Student: The target is a GYD domain superfamily protein from the TACK group.

Target sequence: MIFIMLSKSKVKPAKESTSQVTKMFSELKKKGINIIGSYWTLGRYDGVLIFEAPSEKDAMKLAIDMREVMTSETLIAIPREEALKLL

Starting binder: GADELLAEAKDFIGKVDRMLRKLKRRGALPSDPAVKILRNWRKRAKKLEKIFAAKDPAKVADAADKLSTLIILMGALVGFGVPDPDDDDN

Modelled complex:
């Protein structure tokens, strides 16, 4: 199942690096969570994480854990091509 | 094993300490949200270190999951731009 997490950081942004983010993705993969895309965003939110997980409970657990560093909204999503098959 | 998890917990604590030093050099006060978060993670990681050192098989799996959660959270914090413990000081 595909999920989109829209996040707003609880901490001030500064210069970033990729080494700990890569380790985060590796740990998430051990939990069955595969990162499809990760973006900093302008506007209401600070970041977007697009990921695949086995269930909505896995996505909710991730969002609950992340509350220490961010507030978030999580969307369930399917590819446009898959959604068209439902019409 | 418990020995590898102990080493990983110690590594995490070391990274937290480096992040706290970088924040202090940039003028962050003890009241800064990133400092408070990192201090809490340090305390939790110290408890996990004791569990791994004790090699209690009933507690190791749960403690390993908690350490994995802390590592994920550190990546998220760095992803929002808190200084990476592995980067050069800027």

All structures and mutation effects here are computed predictions, not measurements.

What does Arg44→Tyr do in the binder's second helix, where arginine forms a salt bridge with target Glu68?

Tutor: The variant ranks lower than the start and cannot be reliably placed on the target. Losing the charge pair is a likely cause.

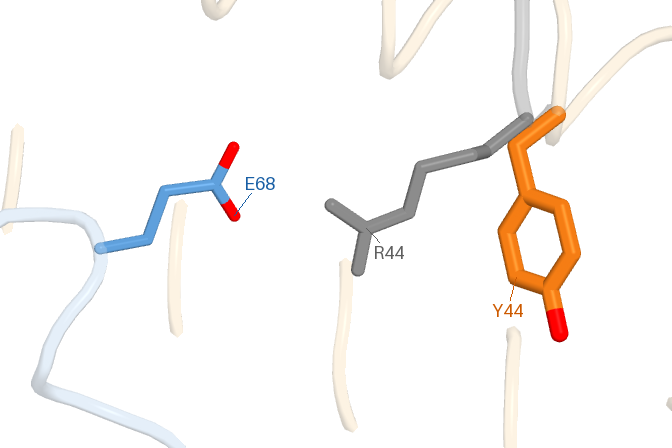
Arg44→Tyr, with the old side chain gray, the new one orange and target Glu68 blue. The close-ups each come from a single predicted structure, whose polar contacts are dashed; some don't hold up in repeat predictions, and the text doesn't count them.

Student: Binder Ser68, in helix three, hydrogen-bonds to target Glu27. What about Ser68→Lys?

Tutor: The ranking hardly moves, so serine stays. Lysine could pair with glutamate, but the pose is too uncertain to tell.

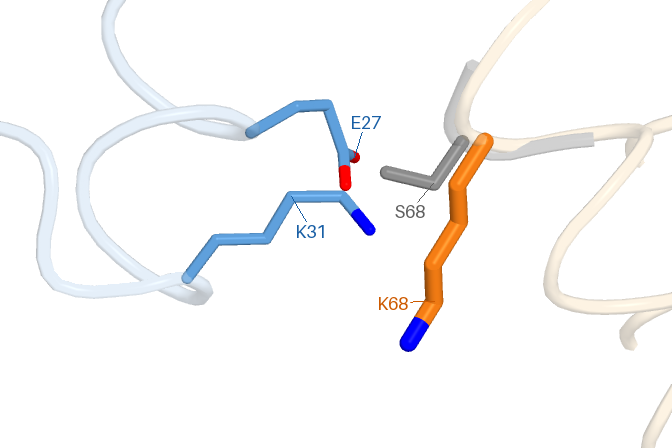
Ser68→Lys beside target Glu27 and Lys31.

Student: And Trp41→Lys with Ile71→Glu? The tryptophan hydrogen-bonds to target Glu68 and rests against Val69; the isoleucine lies along target Lys23 and Glu27.

Tutor: The calculation disfavors the pair and gives no dependable pose. Both mutations trade hydrophobic surface for charge, so either could be responsible.

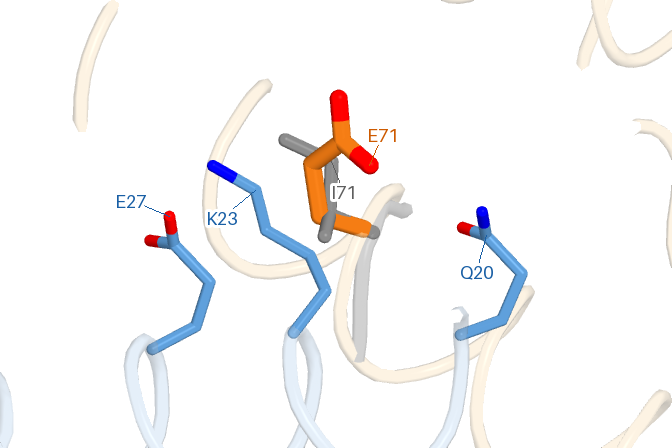
Ile71→Glu with target Gln20, Lys23 and Glu27.

Student: What about Arg44→Ala, at the bridge to target Glu68, plus Leu73→Phe, where leucine meets target Met66 and Glu68?

Tutor: Predicted affinity falls, and the placement is unclear. Alanine cannot make the salt bridge, though the bulkier phenylalanine may share the blame.

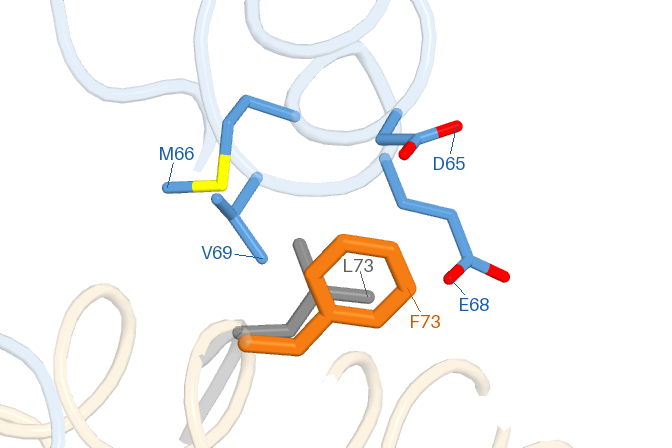
Leu73→Phe among target Asp65, Met66, Glu68 and Val69.

Student: In the binder's tail, Asp87 hydrogen-bonds to target Ser17. How does Asp87→Tyr fare?

Tutor: It ranks far higher and becomes the incumbent, the design that subsequent mutations build on. Tyrosine lies against target Lys15, while binder Leu77 and Val82 leave target Val11, and binder Pro85 leaves target Gln20. The ring may give the tail a better resting place on this target loop.

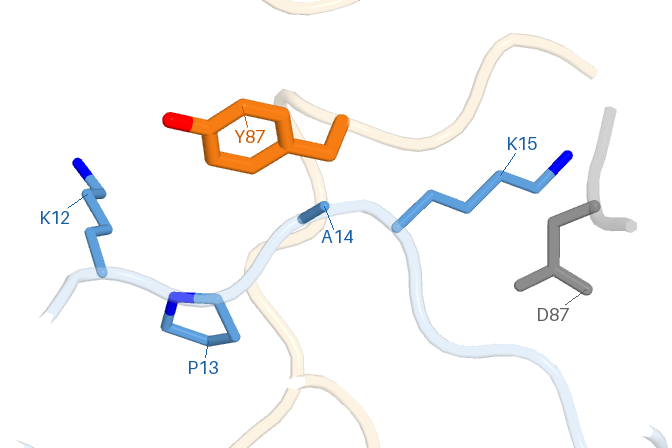
Asp87→Tyr near target Lys12 through Lys15, with the old binder overlaid on the new pose.

Student: Binder Ile37 now contacts target Val11, and the terminal Asn90 grazes target Lys15. What follows from Ile37→Tyr with Asn90→Arg?

Tutor: The modelled interface deteriorates sharply, leaving no trustworthy pose. Tyrosine might crowd the target, or arginine might repel its lysines; the effects cannot be separated.

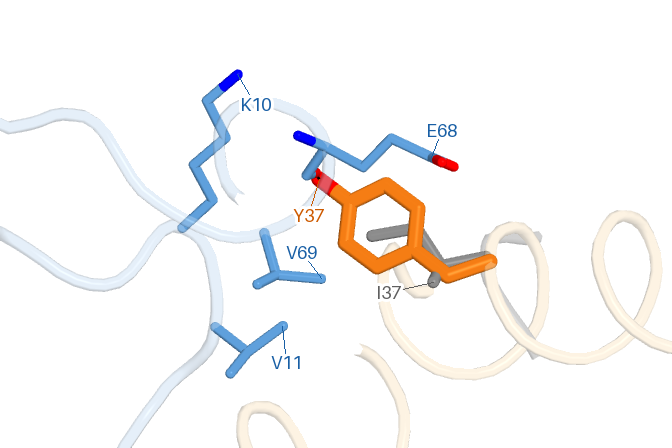
Ile37→Tyr with target Lys10, Val11, Glu68 and Val69.

Student: And Gly75→Val with Ala76→Ile in helix three? Glycine skims target Gln20, Val21 and Met24; alanine touches target Met66.

Tutor: This variant is predicted to bind worse. Valine meets target Gln20 and Met24, and isoleucine reaches target Met24, Met66, Val69 and Met70. Despite other gains, binder Lys15 and Val78 lose target Gln20, and binder Leu77 loses target Val69. The added bulk may shift the helix.

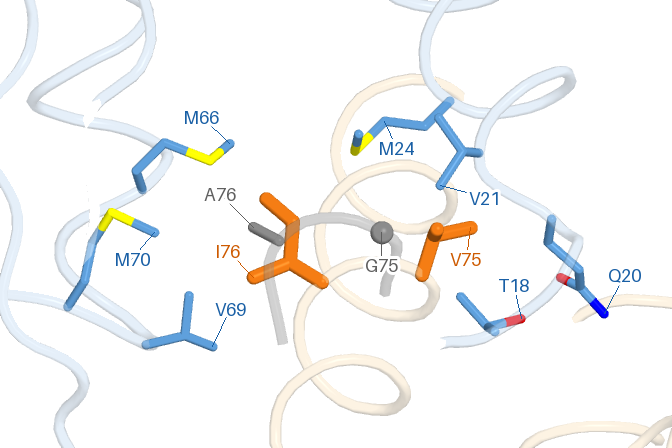
Gly75→Val and Ala76→Ile with target Gln20, Met24, Met66, Val69 and Met70.

Student: What of Leu77→Trp with Asn90→Phe? Leucine sits against target Val69, and asparagine just reaches target Lys15.

Tutor: Predicted affinity rises, and both mutations enter the incumbent. Tryptophan spans target Val11, Pro13, Ala14 and Val69, while phenylalanine brushes target Ala14. Wider hydrophobic coverage may help, but neither mutation can be credited alone.

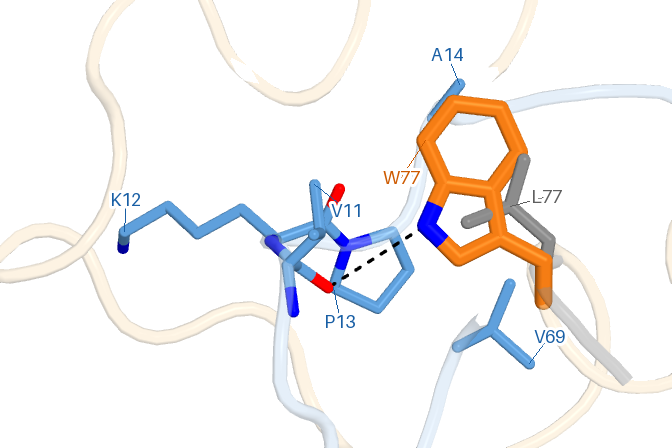
Leu77→Trp with target Val11 through Ala14 and Val69.

Student: Suppose Phe90→Asn removes the ring brushing target Ala14?

Tutor: The ranking is about level, and Phe90 stays. Asparagine finds no lasting partner, while binder Arg18 and Lys22 gain salt bridges to target Glu16, possibly offsetting a loss.

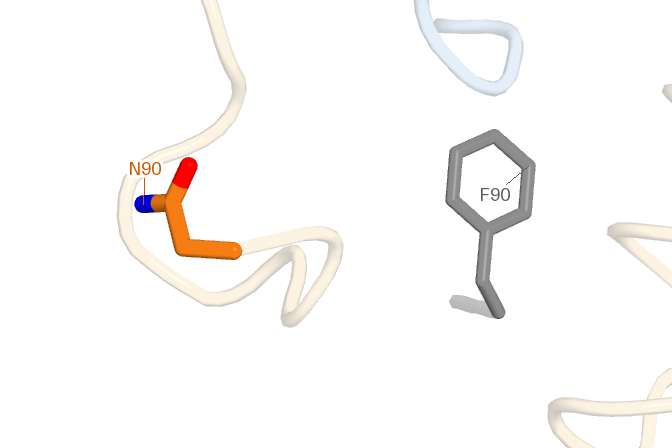
Phe90→Asn, with the old binder overlaid on the new pose and no target residue near enough to draw.

Student: Binder Phe80, in the tail, nestles against target Met24 and Leu49. What does Phe80→Ser do?

Tutor: Predicted affinity is little changed, so the incumbent stands. Serine hydrogen-bonds to target Ser9, and binder Glu8 pairs with target Lys23, although binder Val78 loses target Gln20. The polar gains may compensate for lost packing.

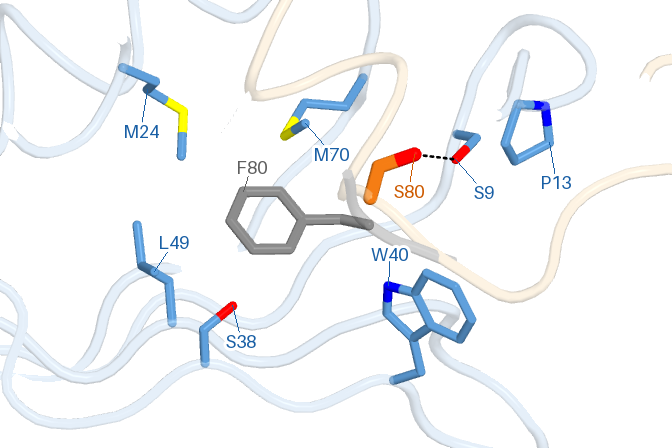
Phe80→Ser with target Ser9, Met24, Trp40 and Leu49.

Student: And Trp77→Leu, where the ring covers target Val11, Pro13, Ala14 and Val69?

Tutor: The calculation has no clear preference, and Trp77 remains. Leucine keeps only target Val69, and binder Ile37 loses target Val11. Apparently either Trp77 or Phe90 can go individually without erasing their joint gain.

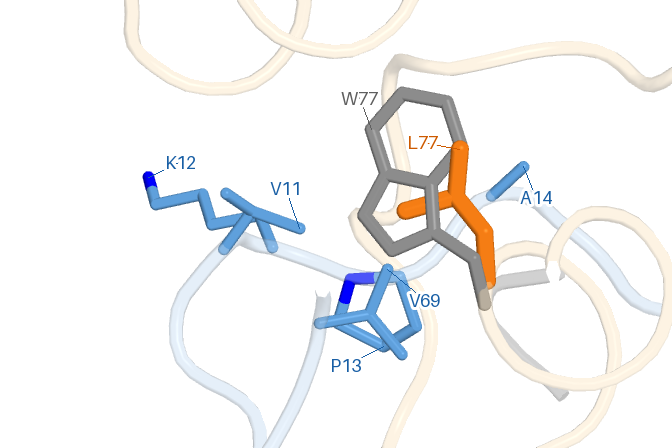
Trp77→Leu with target Val11 through Ala14 and Val69.

Student: Binder Arg39, in helix two, has no consistent target partner. What about Arg39→Lys?

Tutor: It ranks about the same and is not kept. Lysine also stays clear of the target, though binder Trp77 picks up target Lys12. Conserving charge away from the interface probably disturbs little.

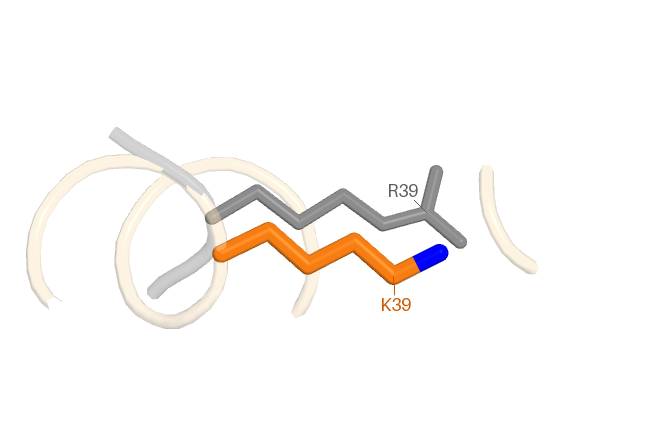
Arg39→Lys, with no target residue within drawing range.

Student: How about Thr69→Ile, where helix three leans on target Asp65?

Tutor: The modelled interface holds steady, and threonine stays. Isoleucine makes the same contact, suggesting that the hydroxyl is dispensable.

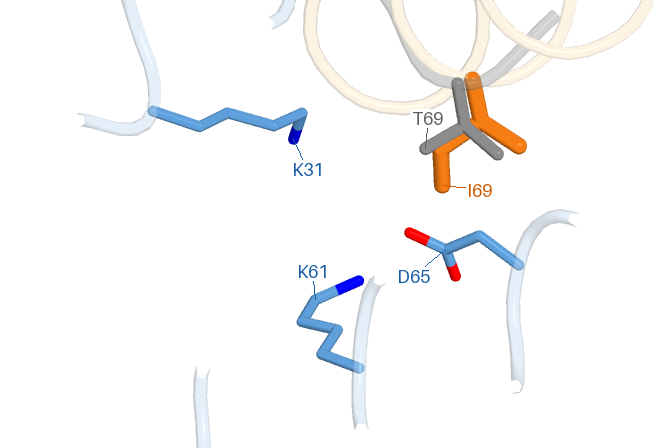
Thr69→Ile with target Lys31, Lys61 and Asp65.

Student: Further along, binder Met74 touches target Gln20. What does Met74→Arg change?

Tutor: Predicted binding is similar, so methionine remains. Arginine hydrogen-bonds to that glutamine, binder Glu8 replaces Asp11 as the partner of target Lys23, and other contacts shift. These exchanges may roughly cancel.

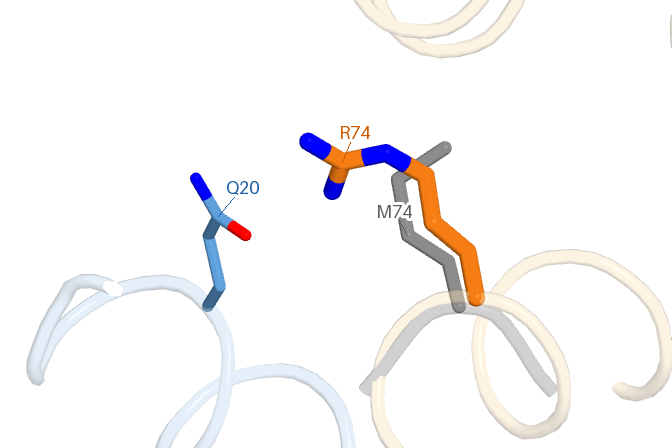
Met74→Arg beside target Gln20.

Student: And Trp77→Ile, at the site facing target Val11, Pro13, Ala14 and Val69?

Tutor: The calculation favors it, making it the incumbent. Isoleucine retains target Pro13 and Val69, while binder Ala76 loses target Met24. Its compact, beta-branched shape may fit better than tryptophan or leucine, but the contacts alone do not explain the gain.

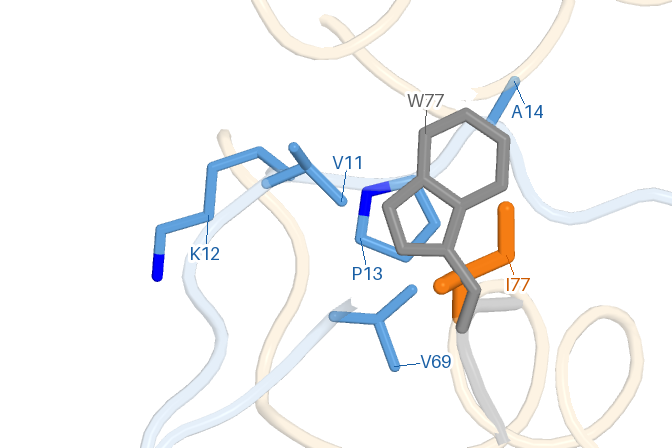
Trp77→Ile with target Val11 through Ala14 and Val69.

Student: What about Pro33→Val with Arg44→Asn in helix two? Proline grazes target Val11, and arginine bridges to target Glu68.

Tutor: Predicted affinity falls steeply. Valine makes the same faint contact, asparagine has no stable partner, and binder Gly81 loses its backbone hydrogen bond to target Asp46. Binder Ile37 and Trp41 now press on target Glu68 in place of binder Leu73. The missing salt bridge is the likeliest cause, given the other Arg44 replacements, though Pro33→Val may contribute.

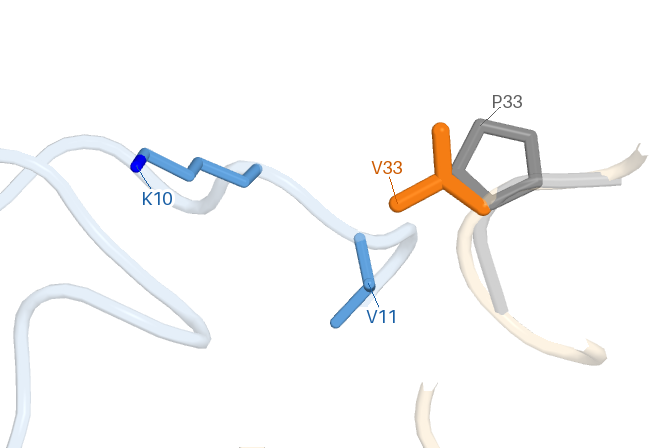
Pro33→Val near target Lys10 and Val11.

Student: With Ile77 in place, binder Phe90 has no persistent target contact. How does Phe90→Asn fare here?

Tutor: It ranks lower, so phenylalanine stays. Asparagine also lacks a partner. Binder Met19 and Lys22 gain contacts along target Pro13 to Lys15, but some packing on target Gln20 and the backbone bond to target Asp46 disappear. Direct contacts offer no explanation; the effect may be indirect and depend on binder residue 77.

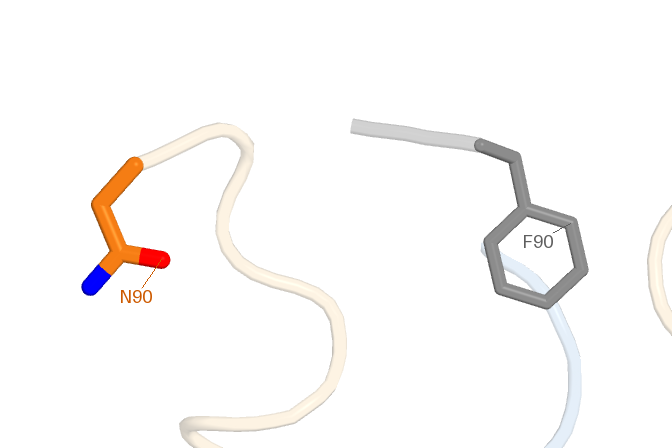
Phe90→Asn, with the old binder superimposed on the new pose and no target residue close enough to show.

Student: And Trp41→Phe with Gly79→Ala? Tryptophan hydrogen-bonds to target Glu68 and contacts Val69, while glycine's backbone hydrogen-bonds to target Trp40.

Tutor: The pair is predicted to bind worse. Phenylalanine only skims those two partners. Alanine keeps the backbone bond and adds target Val21, while binder Ile77 trades target Pro13 for Val11, among other shifts. Losing tryptophan's hydrogen-bond donor is a plausible cause, but alanine could also strain the loop.

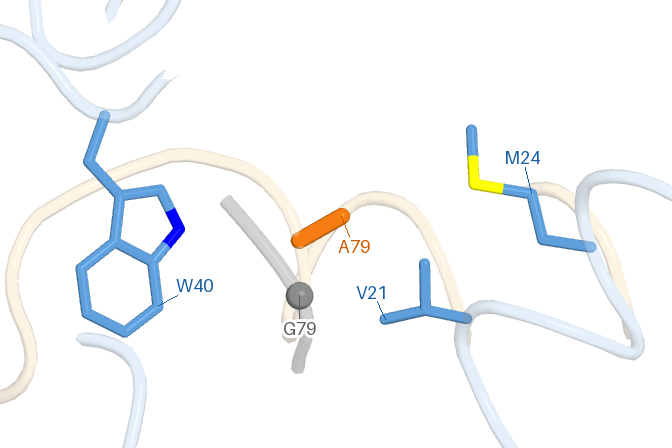
Gly79→Ala with target Val21, Met24 and Trp40.

Student: Which design ranks highest overall?

Tutor: The one carrying Leu77→Ile, Asp87→Tyr and Asn90→Phe. It ranks far above the start and has a confidently predicted interface.

Final binder: GADELLAEAKDFIGKVDRMLRKLKRRGALPSDPAVKILRNWRKRAKKLEKIFAAKDPAKVADAADKLSTLIILMGAIVGFGVPDPDYDDF

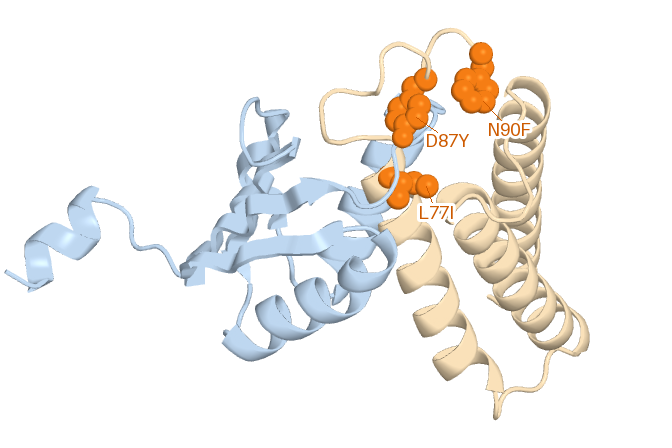
The final complex, with the target pale blue, the binder pale orange and side chains that differ from the start as orange spheres.

Student: What does this target want from a binder?

Tutor: The predictions favor a hydrophobic third helix, with binder Ile72, Leu73 and Ala76 against the patch around target Met24, Leu28 and Met66, and binder Ile77 against target Pro13 and Val69. Alongside, binder Arg44 supplies a positive charge and Trp41 a hydrogen-bond donor for target Glu68.

In the binder's tail, they favor aromatic Tyr87, the largest gain, which ends up against target Lys12, Pro13 and Ala14. Binder Gly79 and Gly81 offer backbone hydrogen bonds to target Trp40 and Asp46, and binder Phe90 is preferred alongside Ile77 for unclear reasons. Binder positions 39, 68, 69, 74 and 80 tolerate the replacements tried.

The predictions argue most consistently against replacing Arg44. From paired mutations only, they also caution against extra bulk at binder positions 37, 75 and 76, and against charge at 41 and 71.